User: The target is a bacterial DUF2188 domain-containing protein. Where does this antibody Fv sit on it?

Target: MTIKNQHVTPHPSGGWQIKGAGNSRATLKTATQLEAVNRATQIAQNQKSELIIHRKNGQIREKNSYGNDKFPPRG

Starting Fv: VH: QVQLKESGPGLVAPSQSLSITCTVSGFSLTDYGVHWVRQPPGKGLEWLGVITDDGDTMYNSALMSRLSINRDNSKSQVFLKLNSLQTDDTAIYYCARTKSVIYLYFDYWGQGTLVTVSA VL: DIQMTQSPASLSASVGETVTITCRASENVFNKLAWYQHKQGKSPQLLVYNADNLAEGVPSRFSGSGSGTQFSLKINSLQPEDFGSYYCQHGLRLPLTFGGGTKLEIK

Predicted complex (target, then binder):
């Protein structure tokens, strides 16, 4: 099972990283969370996956799904 | 009660720097992002930049060489600085807040402060 | 950057009429679209978020619809307090952009 949800987490060596769920290697490292969020949003949009943003302490601060959006309004 | 209030210089000469303070109450700057938006006379709204609850910043690319945003969490203040002013920087300047870092909409805005850049 | 195209730029209508304002995004923004009302001399006020959710305190005569790249704000049975300017804004990612605005005037 391949799950491509994108996580924005603190990087062990400092800064921030973007990782696909289940991957051991970061896709990208950035200096700030904002840079990571902006870039990870595009990845999750393109893959129609979930974006999960973590705080420095590892707790989830926010998440959004780009594949499970509400049904469009009719009309 | 959530409030944001801008305080700026009113009139500023070209080539000088603009400094505007957004004073907030009813929430902590460590819980919300604060954005700056301006409206030139007779024109629409233009996003300028943000400082997030974590203190990260991002700026409108058209202005990023002249623009900085800083804050003092203990004073509940966010500061906008815009250097090398031109007359087309004349606008009403607003601060506004967001809760989310993924879905960005403004639930509260300040009342705005008019800044006129004129010789 | 995501471009937001809003129409019409201005609109004249009478109290009691129904009006529709449209907003188009240059790429898919999903449901991440907000509408604001901006009366002269006042701060902007949130009307709609997530394309179709009314903000607290907004009268039910306002409604938002659409997803992806096409969005509408509908105001049923216009009231005198509804005249002013309206802006759409995508909230998908930074940088944020607004539509050009619609000035709604009394006929």
């Amino acid at each position: 099972m391949t799950i491509k949800n994108q996580h924005v987490t603190p990087h062990p060596s400092g800064g921030w990283q973007i990782k696909g769920a289940g991957n051991s290697r970061a896709t990208l490292k950035t200096a700030t969370q904002l840079e990571a969020v902006n870039r990870a949003t595009q990845i999750a949009q393109n893959q129609k996956s979930e974006l999960i943003i973590h705080r420095k302490n590892g707790q989830i601060r926010e998440k959004n799904s780009y594949g499970n959006d509400k049904f469009p309004p009719r009309g | 009660q959530v409030q944001l209030k801008e305080s700026g210089p009113g009139l500023v000469a070209p080539s000088q720097s603009l400094s505007i303070t957004c004073t907030v109450s009813g929430f902590s700057l460590t819980d919300y992002g604060v954005h700056w938006v301006r409206q030139p006379p007779g024109k629409g709204l233009e996003w300028l930049g943000v400082i997030t609850d974590d203190g990260d910043t991002m700026y409108n690319s058209a202005l990023m060489s002249r623009l900085s945003i800083n804050r003092d969490n203990s004073k509940s203040q966010v500061f906008l600085k815009l250097n090398s002013l031109q007359t087309d920087d004349t606008a009403i300047y607003y601060c506004a807040r967001t809760k989310s870092v993924i879905y960005l909409y403004f639930d509260y805005w300040g009342q705005g402060t008019l800044v006129t850049v004129s010789a | 950057d995501i471009q937001m195209t809003q129409s019409p730029a201005s609109l004249s209508a009478s109290v009691g009429e129904t009006v529709t304002i449209t907003c188009r995004a240059s790429e898919n923004v999903f449901n991440k679209l907000a509408w604001y009302q901006h009366k002269q001399g006042k701060s902007p006020q949130l009307l709609v978020y997530n394309a179709d959710n009314l903000a607290e305190g907004v009268p039910s005569r306002f409604s938002g619809s659409g997803s992806g790249t096409q969005f509408s704000l509908k105001i049923n049975s216009l009231q005198p307090e509804d005249f002013g300017s309206y802006y759409c804004q995508h909230g998908l990612r930074l940088p944020l952009t607004f539509g050009g605005g619609t000035k709604l005037e009394i006929k």

Reply: It is modelled across a helix running from Gln33 to Gln45 and strands carrying Leu51, Ile53 and Arg61 to Asn64. Every structure and binding verdict here is a computed prediction, not a measurement. Numbering is sequential along each chain. HC and LC mark the antibody's heavy and light chains, and unmarked residues are the target's.

User: Tighter or looser binding after HC I102L + LC R93S?

Reply: Neither, really, by prediction, so the start remains the baseline. HC Leu102 keeps most of isoleucine's strand contacts. LC Ser93 gives up arginine's contact with Gln42 and hydrogen bond to Gln45, which may therefore contribute little.

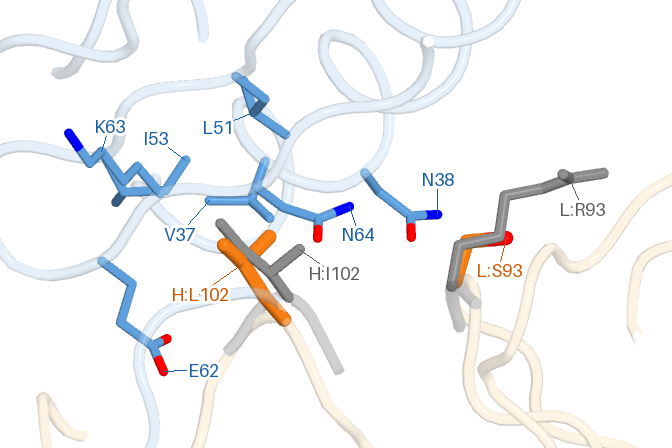
HC I102L + LC R93S near Asn38, Ile53 and Glu62, with old side chains gray, new ones orange and target residues blue. Throughout, dashed lines are the polar contacts of just the one model drawn; the discussion ignores those that don't recur across predictions.

User: Is LC F30N an upgrade or a downgrade?

Reply: A predicted upgrade, and the new baseline. In CDR-L1, phenylalanine lies against Gln45 and Tyr66, whereas asparagine hydrogen-bonds to Gln45. An amide probably suits that polar partner better. HC Val101 also gains contact with Val37.

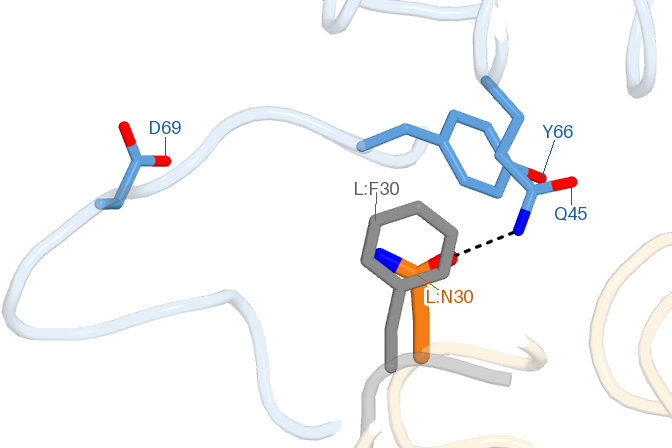
LC F30N beside Gln45 and Tyr66.

User: How does HC I102D look for binding?

Reply: Poor; modelled binding deteriorates. This CDR-H3 isoleucine rests on Ile53 and Glu62 to Asn64, with a backbone hydrogen bond to Glu62. Aspartate keeps only the Ile53 packing and brings a negative charge close to Glu62, which likely repels it.

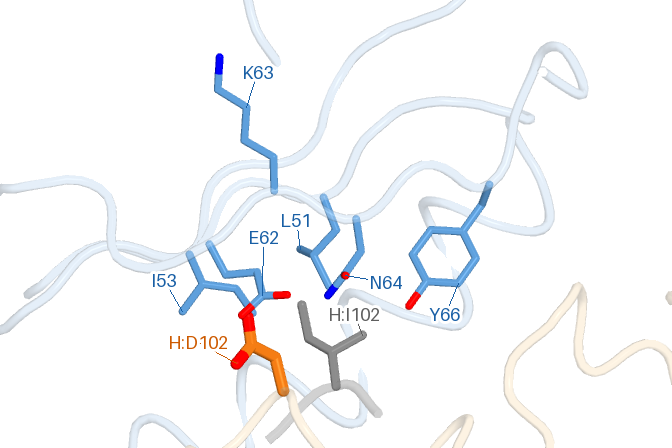
HC I102D with Ile53, Glu62 and Asn64.

User: Gain, loss or no change from HC D56Q?

Reply: A predicted loss. Like aspartate, glutamine at this CDR-H2 position hydrogen-bonds to the Gln33 backbone and touches Leu34, but it leaves Thr32, and HC Met58 loses Asn38. A short, negative side chain may better suit the start of a helix, where backbone NH groups are exposed.

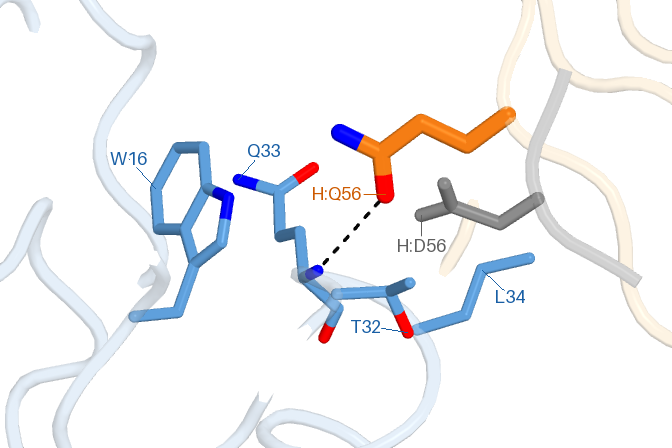
HC D56Q near Thr32, Gln33 and Leu34.

User: Choose one label for HC D56Y + HC S100L: beneficial, detrimental or neutral.

Reply: Detrimental, as computed. Tyrosine still touches Thr32 and Leu34 but drops the bond to the Gln33 backbone. In CDR-H3, leucine merely leans on Glu62, where serine forms a hydrogen bond. Either missing bond could be responsible.

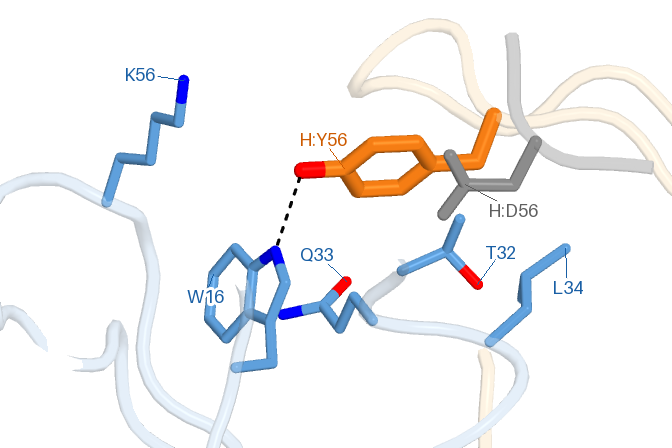
HC D56Y beside Thr32, Gln33 and Leu34.

User: Is binding tighter or looser with LC K32N?

Reply: Looser, the model predicts. The CDR-L1 lysine hydrogen-bonds to Asn64, while asparagine, probably too short, finds no lasting partner. Some HC contacts with the helix also disappear.

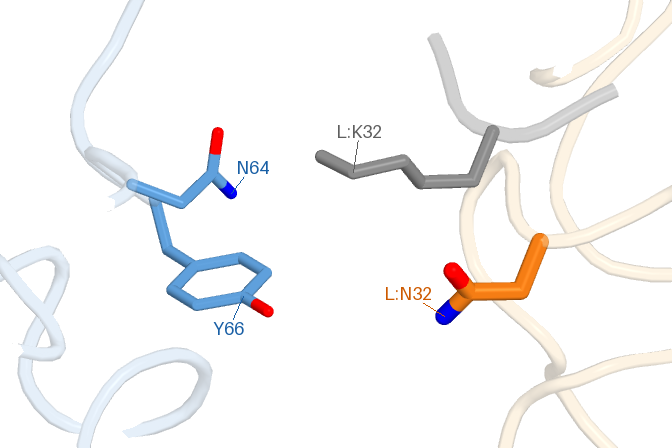
LC K32N with Asn64 and Tyr66.

User: Is the HC M58Y mutant an upgrade or a downgrade?

Reply: A predicted downgrade. Methionine in CDR-H2 lies along Leu34, Glu35 and Asn38. Tyrosine keeps Leu34 and hydrogen-bonds to Asn38 but loses Glu35. A flexible chain may follow the helix better than a rigid ring.

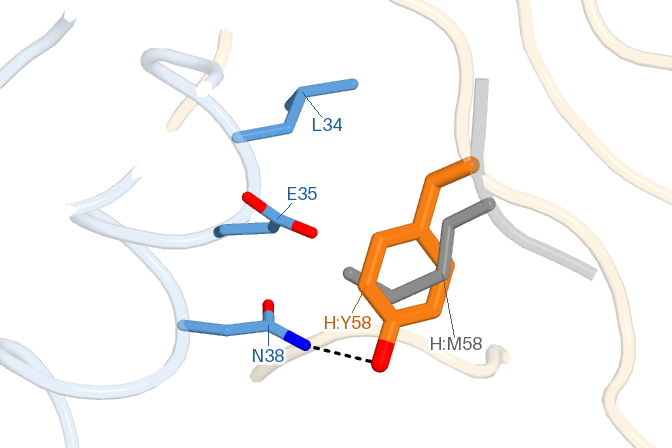
HC M58Y near Leu34, Glu35 and Asn38.

User: How does HC V101L + LC R93L look?

Reply: Promising: predicted binding improves, and this mutant becomes the baseline. HC Leu101 keeps valine's Arg61 contact and backbone bond to Glu62, and trades Val37 for Gln33 and Ile53. In CDR-L3, LC Leu93 touches Gln42 as arginine does. Fuller packing between helix and strands may outweigh the lost bond from LC Asn30 to Gln45, though neither change can be credited alone.

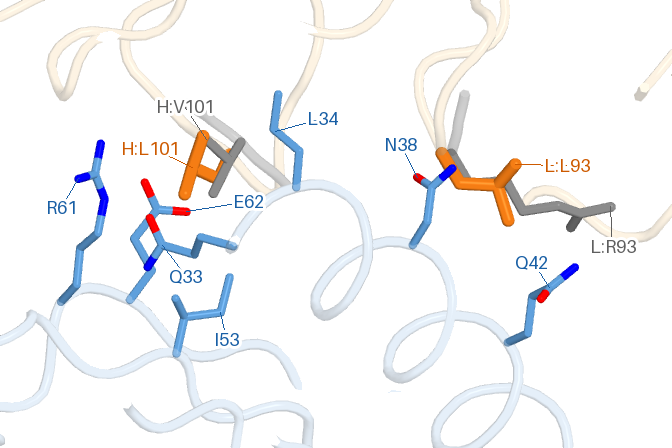
HC V101L + LC R93L with Gln33, Gln42, Ile53 and Arg61.

User: Gain, loss or no change from HC I102L alone?

Reply: No change in predicted binding, so the baseline stands. Leucine preserves the packing on Leu51, Ile53, Glu62 and Lys63, and HC Tyr103 picks up the Asn64 contact it drops. The two isomers seem to fill this space equally well.

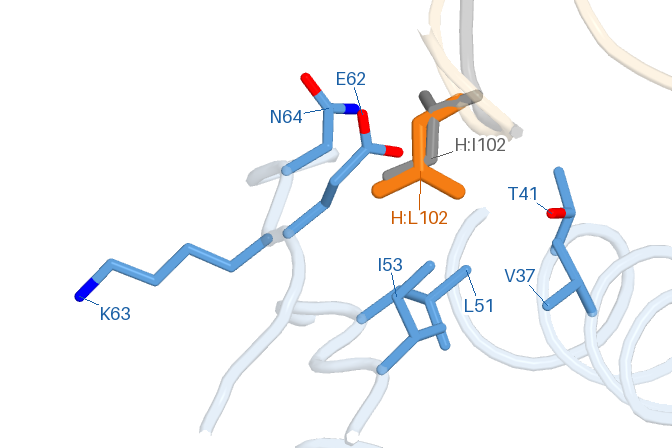
HC I102L among Leu51, Ile53, Glu62 and Asn64.

User: Is HC D56H + HC K99Q beneficial, detrimental or neutral?

Reply: Detrimental in the model. Histidine touches Thr32 but loses aspartate's Leu34 contact and bond to the Gln33 backbone. HC position 99 only grazes Glu62 either way, making histidine the likelier cause, although this mutant doesn't isolate it.

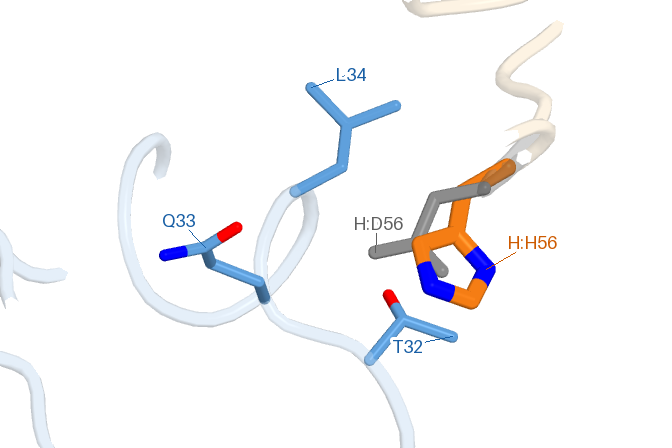
HC D56H near Thr32, Gln33 and Leu34.

User: Tighter or looser after HC L101N?

Reply: Far looser, by prediction. Asparagine hydrogen-bonds to Gln33 but surrenders leucine's packing against Gln33, Ile53 and Arg61, along with the backbone bond to Glu62. This spot appears to need nonpolar bulk, which a polar contact cannot replace.

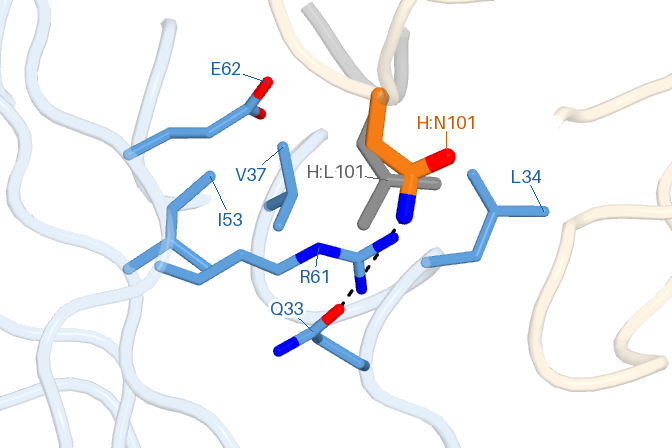
HC L101N with Gln33, Ile53, Arg61 and Glu62.

User: Upgrade or downgrade for HC D54L?

Reply: A computed upgrade, carried forward as the baseline. This CDR-H2 position exchanges a salt bridge with Arg61 for packing on Gln33. Nearby, HC Asp56 gains a bond to the Leu34 backbone and HC Met58 regains Asn38, suggesting that the loop settles better onto the helix.

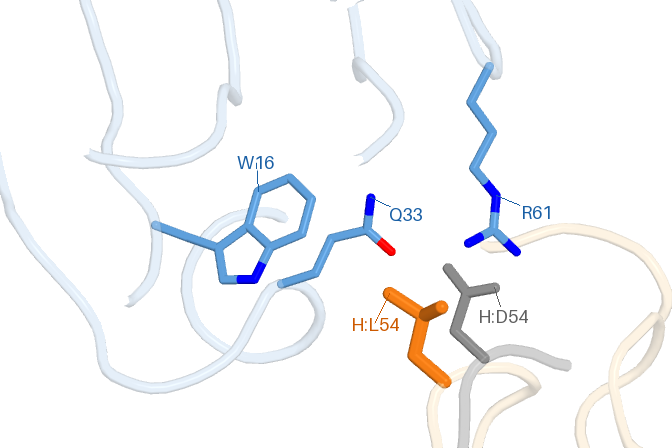
HC D54L beside Trp16, Gln33 and Arg61.

User: How does HC D53L look for binding?

Reply: Poor; binding is expected to weaken. This aspartate also forms a salt bridge with Arg61, but here leucine only brushes the arginine and finds no other partner. HC Leu101 loses Gln33, Val37 and Arg61 too, so the bridge may support neighbouring packing.

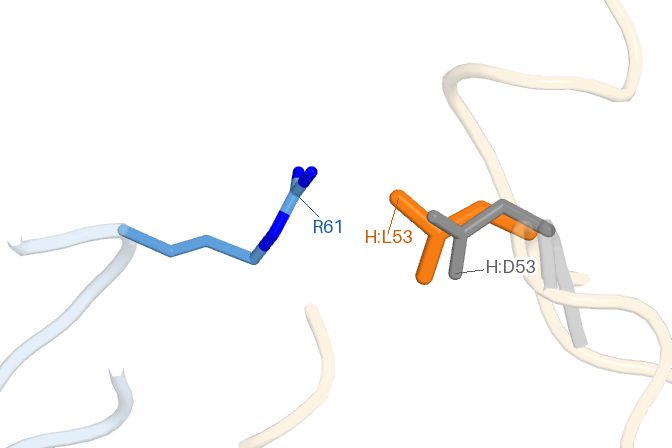
HC D53L with Arg61.

User: Gain, loss or no change from HC L54F?

Reply: A modelled loss. Phenylalanine keeps leucine's Gln33 contact and adds Trp16, so the contacts don't explain the result.

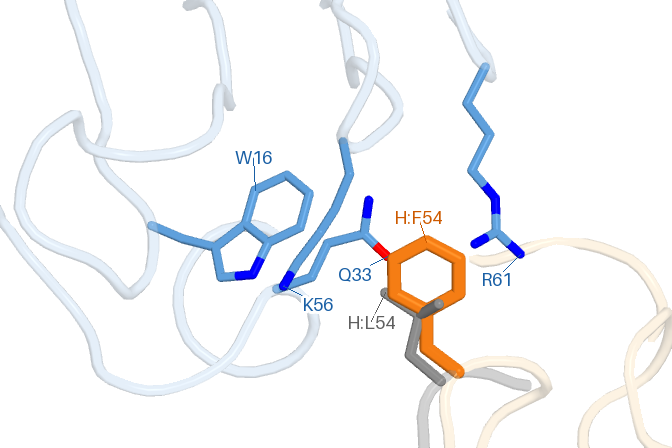
HC L54F near Trp16 and Gln33.

User: Which label fits HC I102L on the current baseline: beneficial, detrimental or neutral?

Reply: Neutral, as predicted, so isoleucine stays. Leucine holds Ile53, Glu62 and Lys63, adds Leu51 and again leaves Asn64 to HC Tyr103, apparently an even exchange.

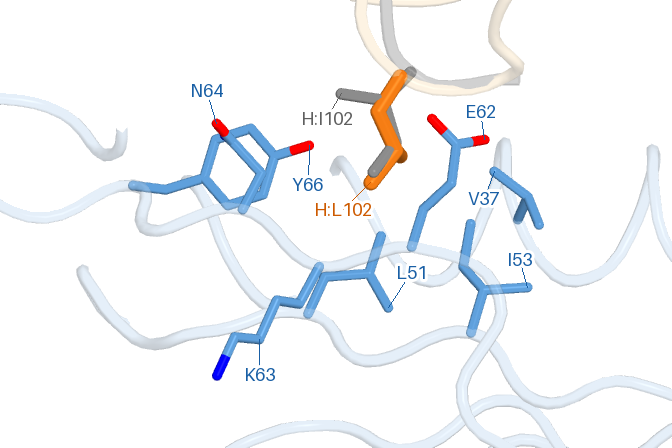
HC I102L with Leu51, Ile53, Lys63 and Asn64.

User: Tighter or looser binding after LC N31R?

Reply: Neither, in the model, and the baseline is kept. This CDR-L1 asparagine has no consistent target partner, and arginine just skims Pro72. New contacts from HC Tyr103 to Pro72 and LC Lys32 to Tyr66 bring no evident benefit.

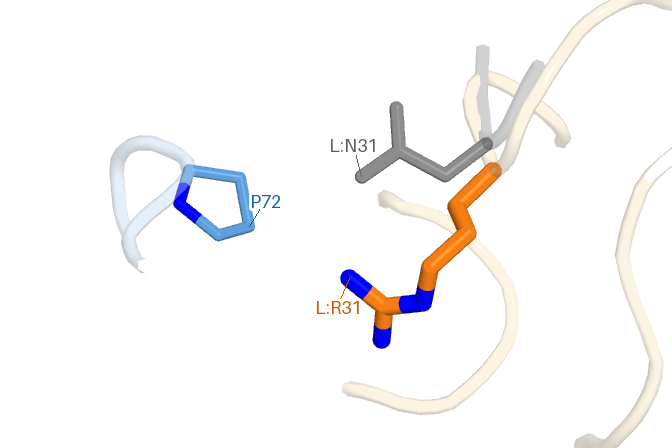
LC N31R near Pro72.

User: Which design ranks best overall, and what does this target want from a binder?

Reply: The best carries HC D54L + HC V101L + LC F30N + LC R93L. It is predicted to bind far better than the start, with a confidently modelled interface.

Its sequence: VH: QVQLKESGPGLVAPSQSLSITCTVSGFSLTDYGVHWVRQPPGKGLEWLGVITDLGDTMYNSALMSRLSINRDNSKSQVFLKLNSLQTDDTAIYYCARTKSLIYLYFDYWGQGTLVTVSA VL: DIQMTQSPASLSASVGETVTITCRASENVNNKLAWYQHKQGKSPQLLVYNADNLAEGVPSRFSGSGSGTQFSLKINSLQPEDFGSYYCQHGLLLPLTFGGGTKLEIK

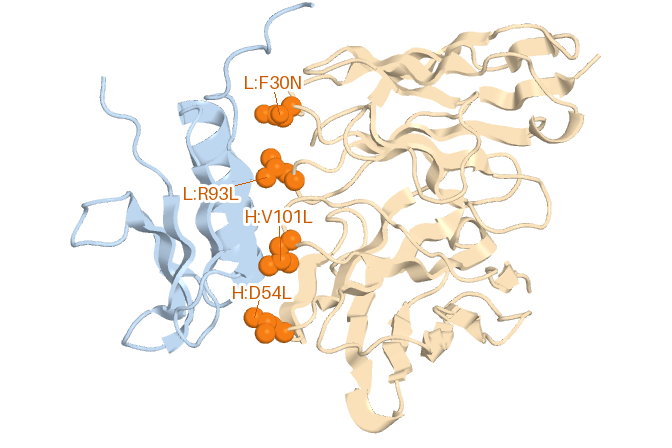
The whole final complex, with the target pale blue, the binder pale orange and side chains that differ from the start as orange spheres.

The predictions favor an aliphatic centre in CDR-H3: leucine at HC 101, between helix and strands, and isoleucine or leucine at HC 102, over Ile53. Along the helix they favor leucine at HC 54 and methionine at HC 58. Leucines at LC 92 to 94 extend that packing, though their individual worth is untested.

Around this centre, the preferred contacts are polar: HC Asp53 with Arg61, HC Asp56 with the backbone at the helix's start, LC Asn30 with Gln45, and a lysine at LC 32 long enough to reach Asn64.

The predictions argue against asparagine at HC 101, negative charge at HC 102, aromatic rings at HC 54, HC 58 or LC 30, and replacing HC Asp53 or HC Asp56.